# Design review: a minibinder for a plant ubiquitin-like domain

The target, a ubiquitin-like domain-containing protein from Pentapetalae: MAMYIRVKRSKTTYFIHCDPTETILDIKQKLHALIDQPINDQRLILVGTGDVLEDSKTLADQKVENDAVLALTLRKDDNQFEDVNIVRPNDFYQSRDADAGNW

The starting binder, 91 residues long: NNADLYEGVTVEIYDEKKTATVIMKAKPKVLAKILNEVLKLIKKYGLKLKAIEVKSPTQIDVIIELDSEEEFDRADKFAKDFLEWLAEKLQ

The two are predicted to dock like this:
């Protein structure tokens, strides 16, 4: 039952191998190891629905499917997270490559 | 031999460092098989291998250098193809 998700923030995409029975907390723990950002400073949003994903629920419970795109936002201060910011290749290079997929 | 084959695999595409990094955690025999496929796909997509870092007997990182939007696009296709291959092997 292996799957993967795309966690995107700014100009970075993390393709994370996972399992539908993993929780969002489990995903945040993997991200903590990758980017050295505390779990409490991470917020994951399902792109397409805008739903903020809940730490205690599994990927399957929240209908996160294979190849899903999640936006990662980091805590700015005690009460606020940054806005979603996903940069597509066209946005930081002058030409667009249409085969970039979700970009 | 699915979840027991590897503990975790991640591909990081990181624009600020101009790299794509395949982070692989698995048993040594499985690492060799996964590494072989990663290297085949790097050649298939014409990507530039920067380094292979052996972090431990059970972790290898493969670092790919990216210098253009076109190479970022090919790295995205590489990552998708690799992870689909990996998922197919696990059922």
């Amino acid at each position: 039952m292996a799957m993967y998700i795309r966690v995107k923030r700014s100009k970075t995409t993390y393709f994370i191998h996972c399992d539908p029975t993993e929780t969002i907390l489990d995903i945040k723990q993997k991200l903590h190891a990758l980017i050295d950002q505390p779990i409490n400073d991470q917020r994951l949003i399902l792109v397409g629905t805008g739903d903020v994903l809940e730490d205690s629920k599994t990927l399957a419970d929240q209908k996160v499917e294979n190849d899903a795109v999640l936006a990662l936002t980091l805590r700015k201060d005690d009460n606020q997270f940054e806005d979603v910011n996903i940069v597509r290749p066209n946005d930081f290079y002058q030409s667009r490559d249409a085969d970039a997929g979700n970009w | 031999n699915n979840a027991d084959l590897y503990e975790g695999v991640t591909v990081e595409i990181y624009d600020e460092k101009k790299t794509a990094t395949v982070i692989m955690k698995a048993k040594p025999k499985v690492l060799a098989k996964i590494l072989n496929e990663v290297l085949k796909l790097i050649k298939k997509y014409g990507l530039k291998l920067k380094a292979i870092e052996v972090k431990s007997p059970t972790q290898i990182d493969v670092i790919i250098e990216l210098d253009s939007e076109e190479e970022f696009d090919r790295a995205d296709k590489f990552a998708k193809d690799f992870l689909e291959w990996l998922a197919e092997k696990l059922q």

The site centers on the target strand running from Thr12 to His17. The binder's first strand pairs with it through backbone hydrogen bonds, while the binder's second helix lies across target Tyr4, Arg6 and Phe15. Nothing here is measured, as both structures and outcomes come from computational prediction. Each variant makes one edit to the parent, the best design at that point.

## The strand pairing and its surroundings

Following the edit to tyrosine in place of binder Ile13, predicted binding is essentially unaltered, and the parent stays. Isoleucine bonds to the backbone of target Thr13 and rests against target Phe15, whereas tyrosine meets target Lys11 in a shifted pose. Neighboring strand contacts disappear too, so the contacts do not explain the even result.

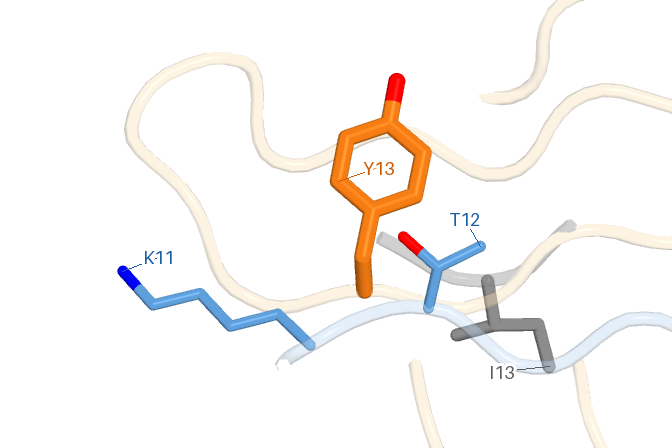
Tyrosine (orange) in place of binder Ile13 (gray), with target Lys11 and Thr12 (blue) and the old binder laid onto the new pose. Only one of the repeated predictions is pictured each time, with dashes for its possible hydrogen bonds; the discussion ignores those that don't recur across predictions.

Assuming the binder acquires phenylalanine in place of its Tyr14, the complex is expected to be about as stable as before. Either ring lies against target Thr12, which suggests that the hydroxyl adds little at this first-strand position. The edit is not kept.

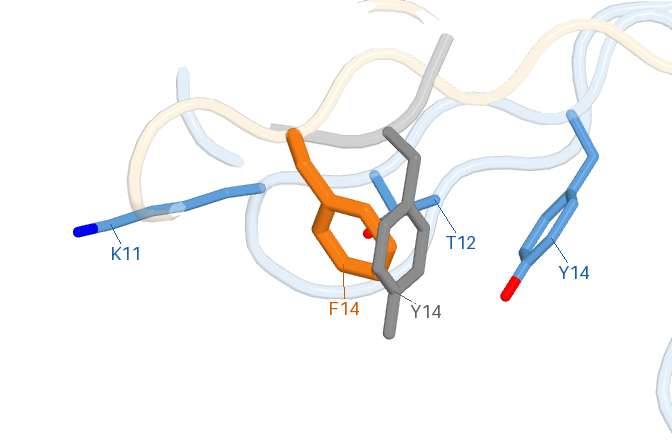
Phenylalanine in place of binder Tyr14, with target Lys11, Thr12 and Tyr14.

Valine in place of binder Ile23 is flagged as probably neutral for predicted affinity, and is set aside. This second-strand isoleucine only grazes target Leu34, so little seems to be lost when the shorter valine makes no lasting contact.

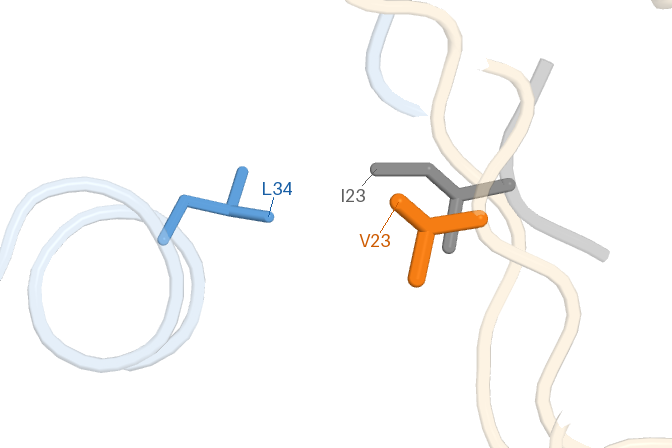
Valine in place of binder Ile23, with target Leu34.

With aspartate in place of binder Glu12, modelled binding appears diminished. Glutamate leans on target Tyr14, while the variant cannot be placed reliably on the target. Aspartate keeps the charge but is shorter and less suited to a strand, either of which could matter. The parent stays.

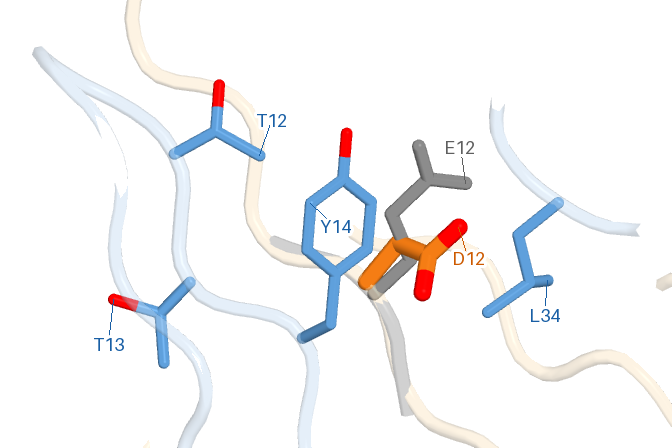
Aspartate in place of binder Glu12, with target Thr12, Thr13, Tyr14 and Leu34.

Following the edit to proline in place of binder Ser68, predicted binding is reduced, and serine stays. This loop residue has no consistent target contact and the variant's pose is uncertain, so contacts offer no explanation. Proline may disturb the backbone leading into the second helix.

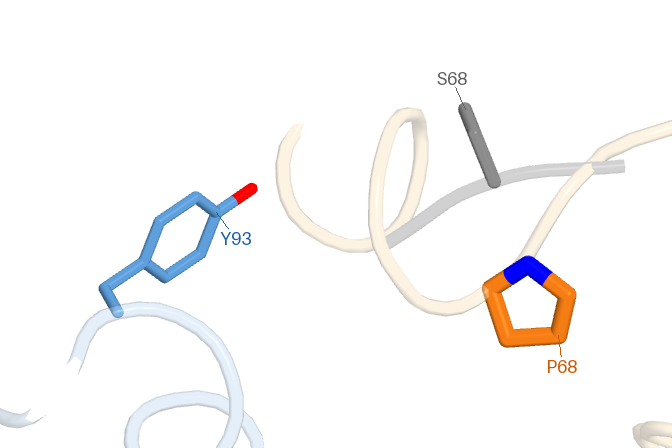
Proline in place of binder Ser68, with target Tyr93.

Assuming the binder takes isoleucine in place of Lys18, the complex is expected to be less stable. The second-strand lysine only brushes target Tyr93, and the variant has no dependable pose. So faint a contact hardly accounts for the loss. The edit is dropped.

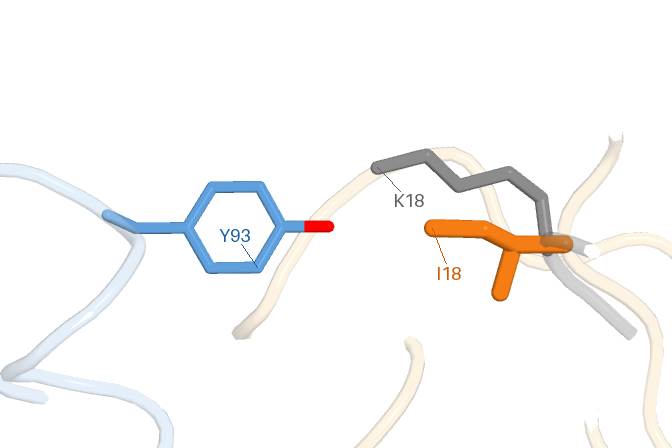
Isoleucine in place of binder Lys18, laid onto the earlier design's pose, with target Tyr93.

Aspartate in place of binder Tyr14 is flagged for a large gain in predicted affinity, and this variant becomes the parent. The ring lay against target Thr12, whereas aspartate only skims that residue and target Lys11. Since phenylalanine changes little, the benefit may come from shedding aromatic bulk or from placing a negative charge near the lysine. The contacts alone do not settle it.

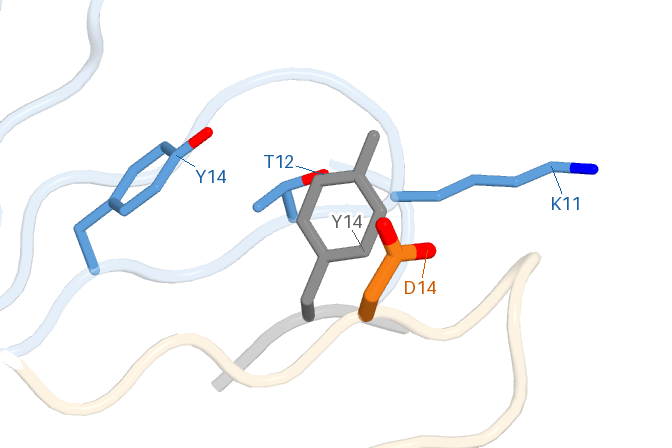
Aspartate in place of binder Tyr14, with target Lys11, Thr12 and Tyr14.

## The helix and strand around target Phe15

With glutamine in place of binder Glu69, modelled binding appears unaffected. In the parent, this second-helix glutamate forms a salt bridge with target Arg88. Neutral glutamine instead rests against target Tyr93, and one contact may offset the other. Glutamate stays.

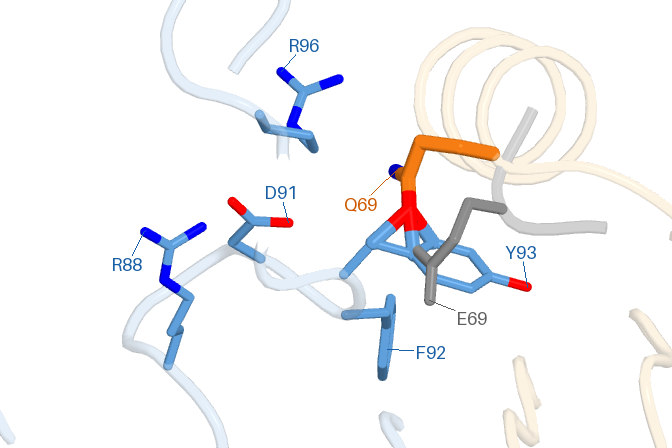
Glutamine in place of binder Glu69, with target Arg88, Phe92 and Tyr93.

Following the edit to leucine in place of binder Ala79, predicted binding is sharply reduced. Both residues touch target Phe15 from the second helix, but with leucine the pose moves. Binder Asp76 loses its salt bridge to target Arg6, and binder Ala87 leaves target Ala2. There seems to be room only for a small side chain, and alanine stays.

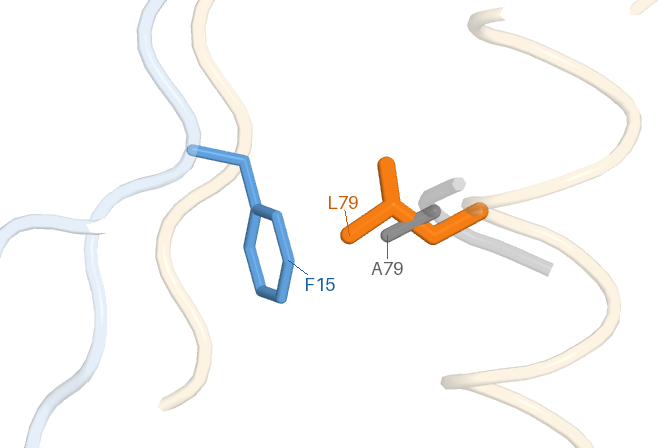
Leucine in place of binder Ala79, with target Phe15.

Assuming the binder acquires phenylalanine in place of Val11, the complex is expected to be much less stable. This strand position keeps its backbone hydrogen bond and side-chain contact with target Phe15, yet the binder shifts, bringing its Ile13 against target Phe92. The larger ring probably crowds the fit despite that added contact. The edit is dropped.

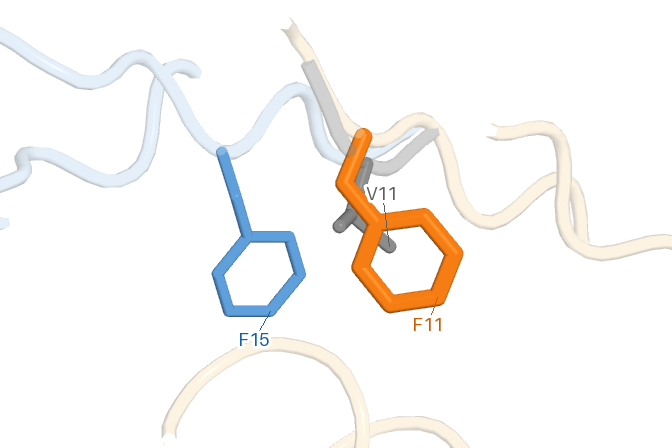
Phenylalanine in place of binder Val11, with target Phe15.

With tyrosine in place of binder Ile13, now alongside Asp14, modelled binding appears greatly diminished. Isoleucine pairs with target Thr13 and touches target Phe15, while the variant finds no reliable pose. The same edit is neutral in the starting design, so its cost depends on the background, perhaps because the improved parent has a better fit to lose. Isoleucine stays.

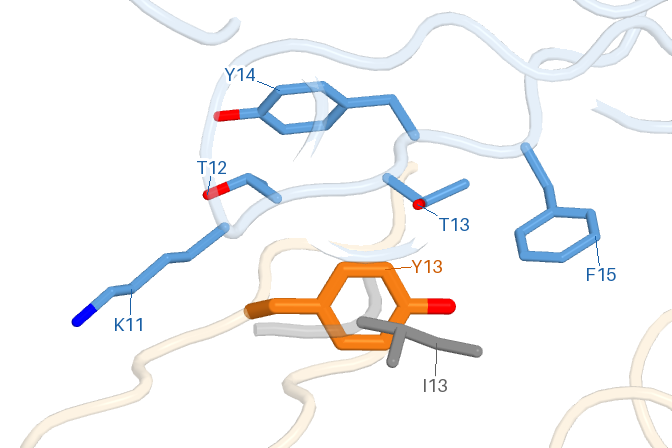
Tyrosine in place of binder Ile13, laid onto the earlier design's pose, with target Lys11 through Phe15.

Isoleucine in place of binder Glu12 is flagged for a gain in predicted affinity, and is carried forward. Glutamate touches target Thr12 and Tyr14 and hydrogen-bonds to the latter, whereas isoleucine keeps only the packing against that tyrosine. A nonpolar, beta-branched side chain plausibly suits both the aromatic neighbor and the strand backbone. That reading also fits the loss with aspartate, which serves neither well.

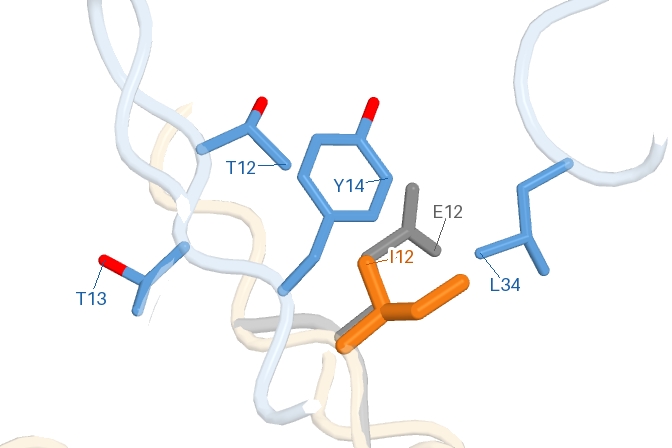
Isoleucine in place of binder Glu12, with target Thr12, Thr13, Tyr14 and Leu34.

Following the edit to tyrosine in place of binder Lys80, predicted binding is reduced. The helix lysine lies against target Tyr4, close to the like charge of target Arg6. Tyrosine removes that charge, keeps the contact and also reaches target Tyr93. These changes look favorable and leave the loss unexplained. Lysine stays.

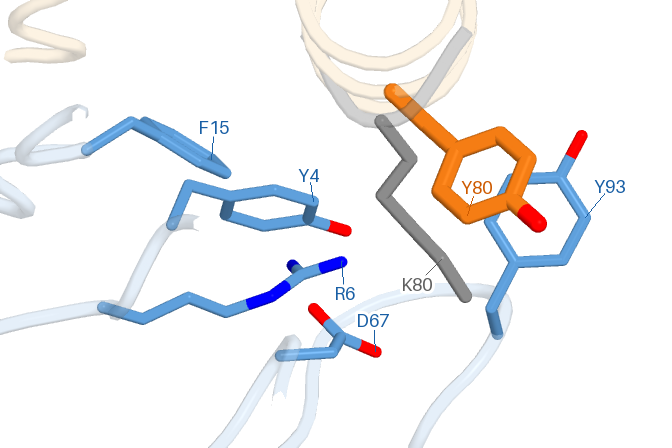
Tyrosine in place of binder Lys80, with target Tyr4, Arg6 and Tyr93.

Assuming the binder takes threonine in place of Ile13, the complex is expected to be far less stable, and the parent stays. The backbone bond to target Thr13 survives, but the side-chain contact with target Phe15 is gone. Threonine is branched like isoleucine but smaller and more polar. Together with the tyrosine result, this suggests that designs carrying Asp14 need a medium-sized hydrophobic residue here.

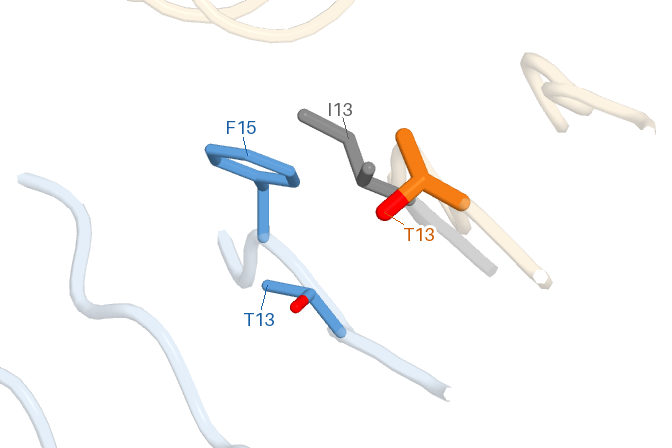
Threonine in place of binder Ile13, with target Thr13 and Phe15.

## The rim of the interface

With asparagine in place of binder Asp73, the flag is for little or no change in predicted affinity. Neither residue holds a persistent target contact from this point on the second helix, which may be why the charge is dispensable. The edit is not kept.

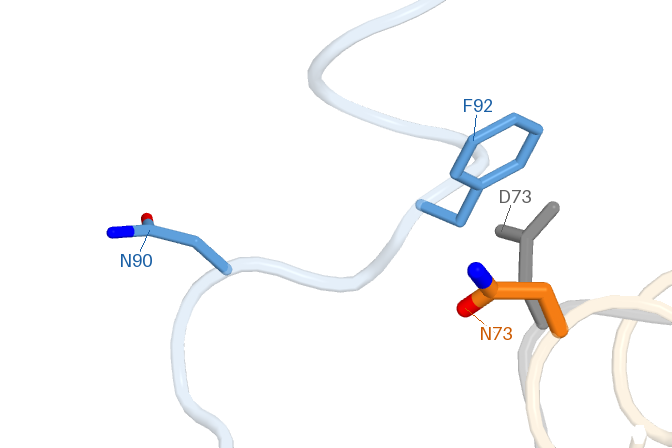
Asparagine in place of binder Asp73, with target Asn90 and Phe92.

With aspartate in place of binder Glu71, modelled binding appears unaffected. This helix position stays clear of the target with either acid, so shortening it presumably changes nothing at the interface. The parent stays.

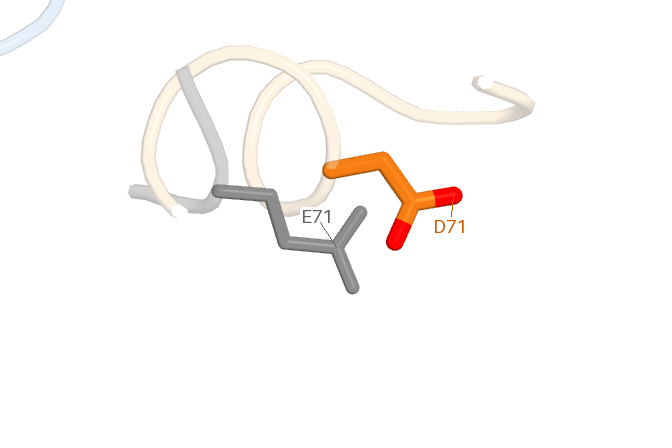
Aspartate in place of binder Glu71, with no target residue near enough to draw.

Following the edit to threonine in place of binder Asp15, predicted binding is about the same. Both loop residues pair with target Lys11 backbone to backbone. Threonine trades packing against that lysine for a further hydrogen bond to its backbone and a contact with target Pro89. The exchange seems even, and aspartate stays.

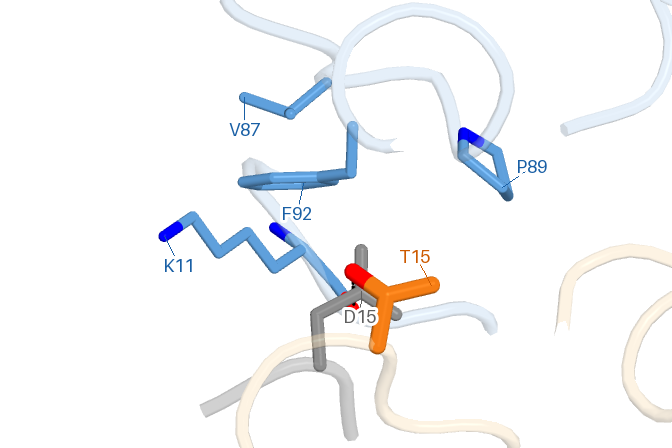
Threonine in place of binder Asp15, with target Lys11, Val87, Pro89 and Phe92.

Assuming the binder acquires leucine in place of Tyr6, the complex is expected to be more stable, and the edit is kept. From the loop before the first strand, tyrosine both touches and hydrogen-bonds to target His17. Leucine retains only the packing, which suggests that a compact nonpolar fit matters more here than the hydrogen bond.

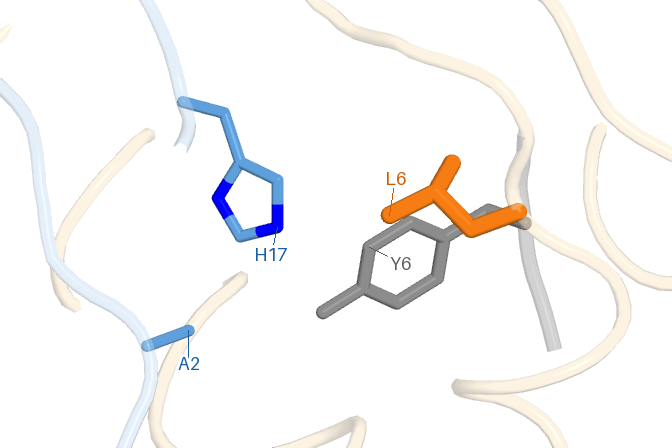
Leucine in place of binder Tyr6, with target Ala2 and His17.

## The whole interface

The best design overall carries Leu6, Ile12 and Asp14, and its predicted binding is far better than that of the starting binder, with a confidently modelled interface.

Its sequence: NNADLLEGVTVIIDDEKKTATVIMKAKPKVLAKILNEVLKLIKKYGLKLKAIEVKSPTQIDVIIELDSEEEFDRADKFAKDFLEWLAEKLQ

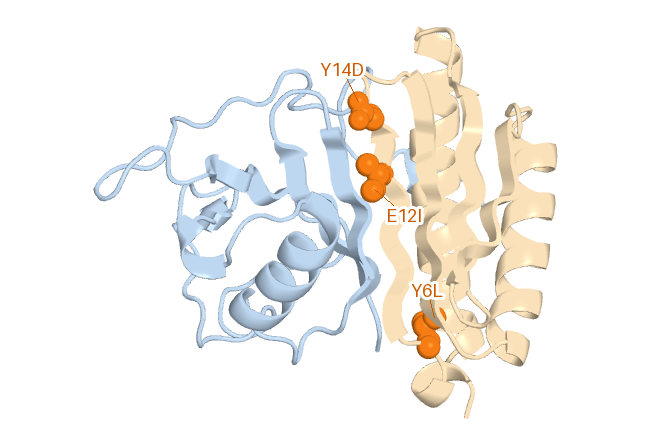
The final complex, with the target in pale blue, the binder in pale orange and the side chains that differ from the start as orange spheres.

The predictions favor a binder that pairs with the target's strand, with binder Val9, Val11, Ile13 and Asp15 bonding to the backbone of target His17, Phe15, Thr13 and Lys11, respectively. Target Phe15 is the hydrophobic center, surrounded by binder Val11, Ile13, Ala79 and Leu83. Size appears critical there: the predictions prefer a small residue at binder position 79 and branched aliphatic ones at 11 and 13.

Around that center, they favor aliphatic side chains at binder position 12, against target Tyr14, and at position 6, against target His17, even at the cost of hydrogen bonds. Aspartate is preferred to an aromatic ring at binder position 14. Acids also meet the target's arginines in the final model, binder Asp76 pairing with target Arg6 and binder Asp15 and Glu69 with target Arg88, although either of the last two can be made neutral at little predicted cost.

The changes to avoid, on these predictions, are extra bulk at binder positions 11 and 79, tyrosine or threonine at 13, and aspartate at 12. Isoleucine at 18, proline at 68 and tyrosine at 80 are also disfavored, for reasons the contacts do not reveal.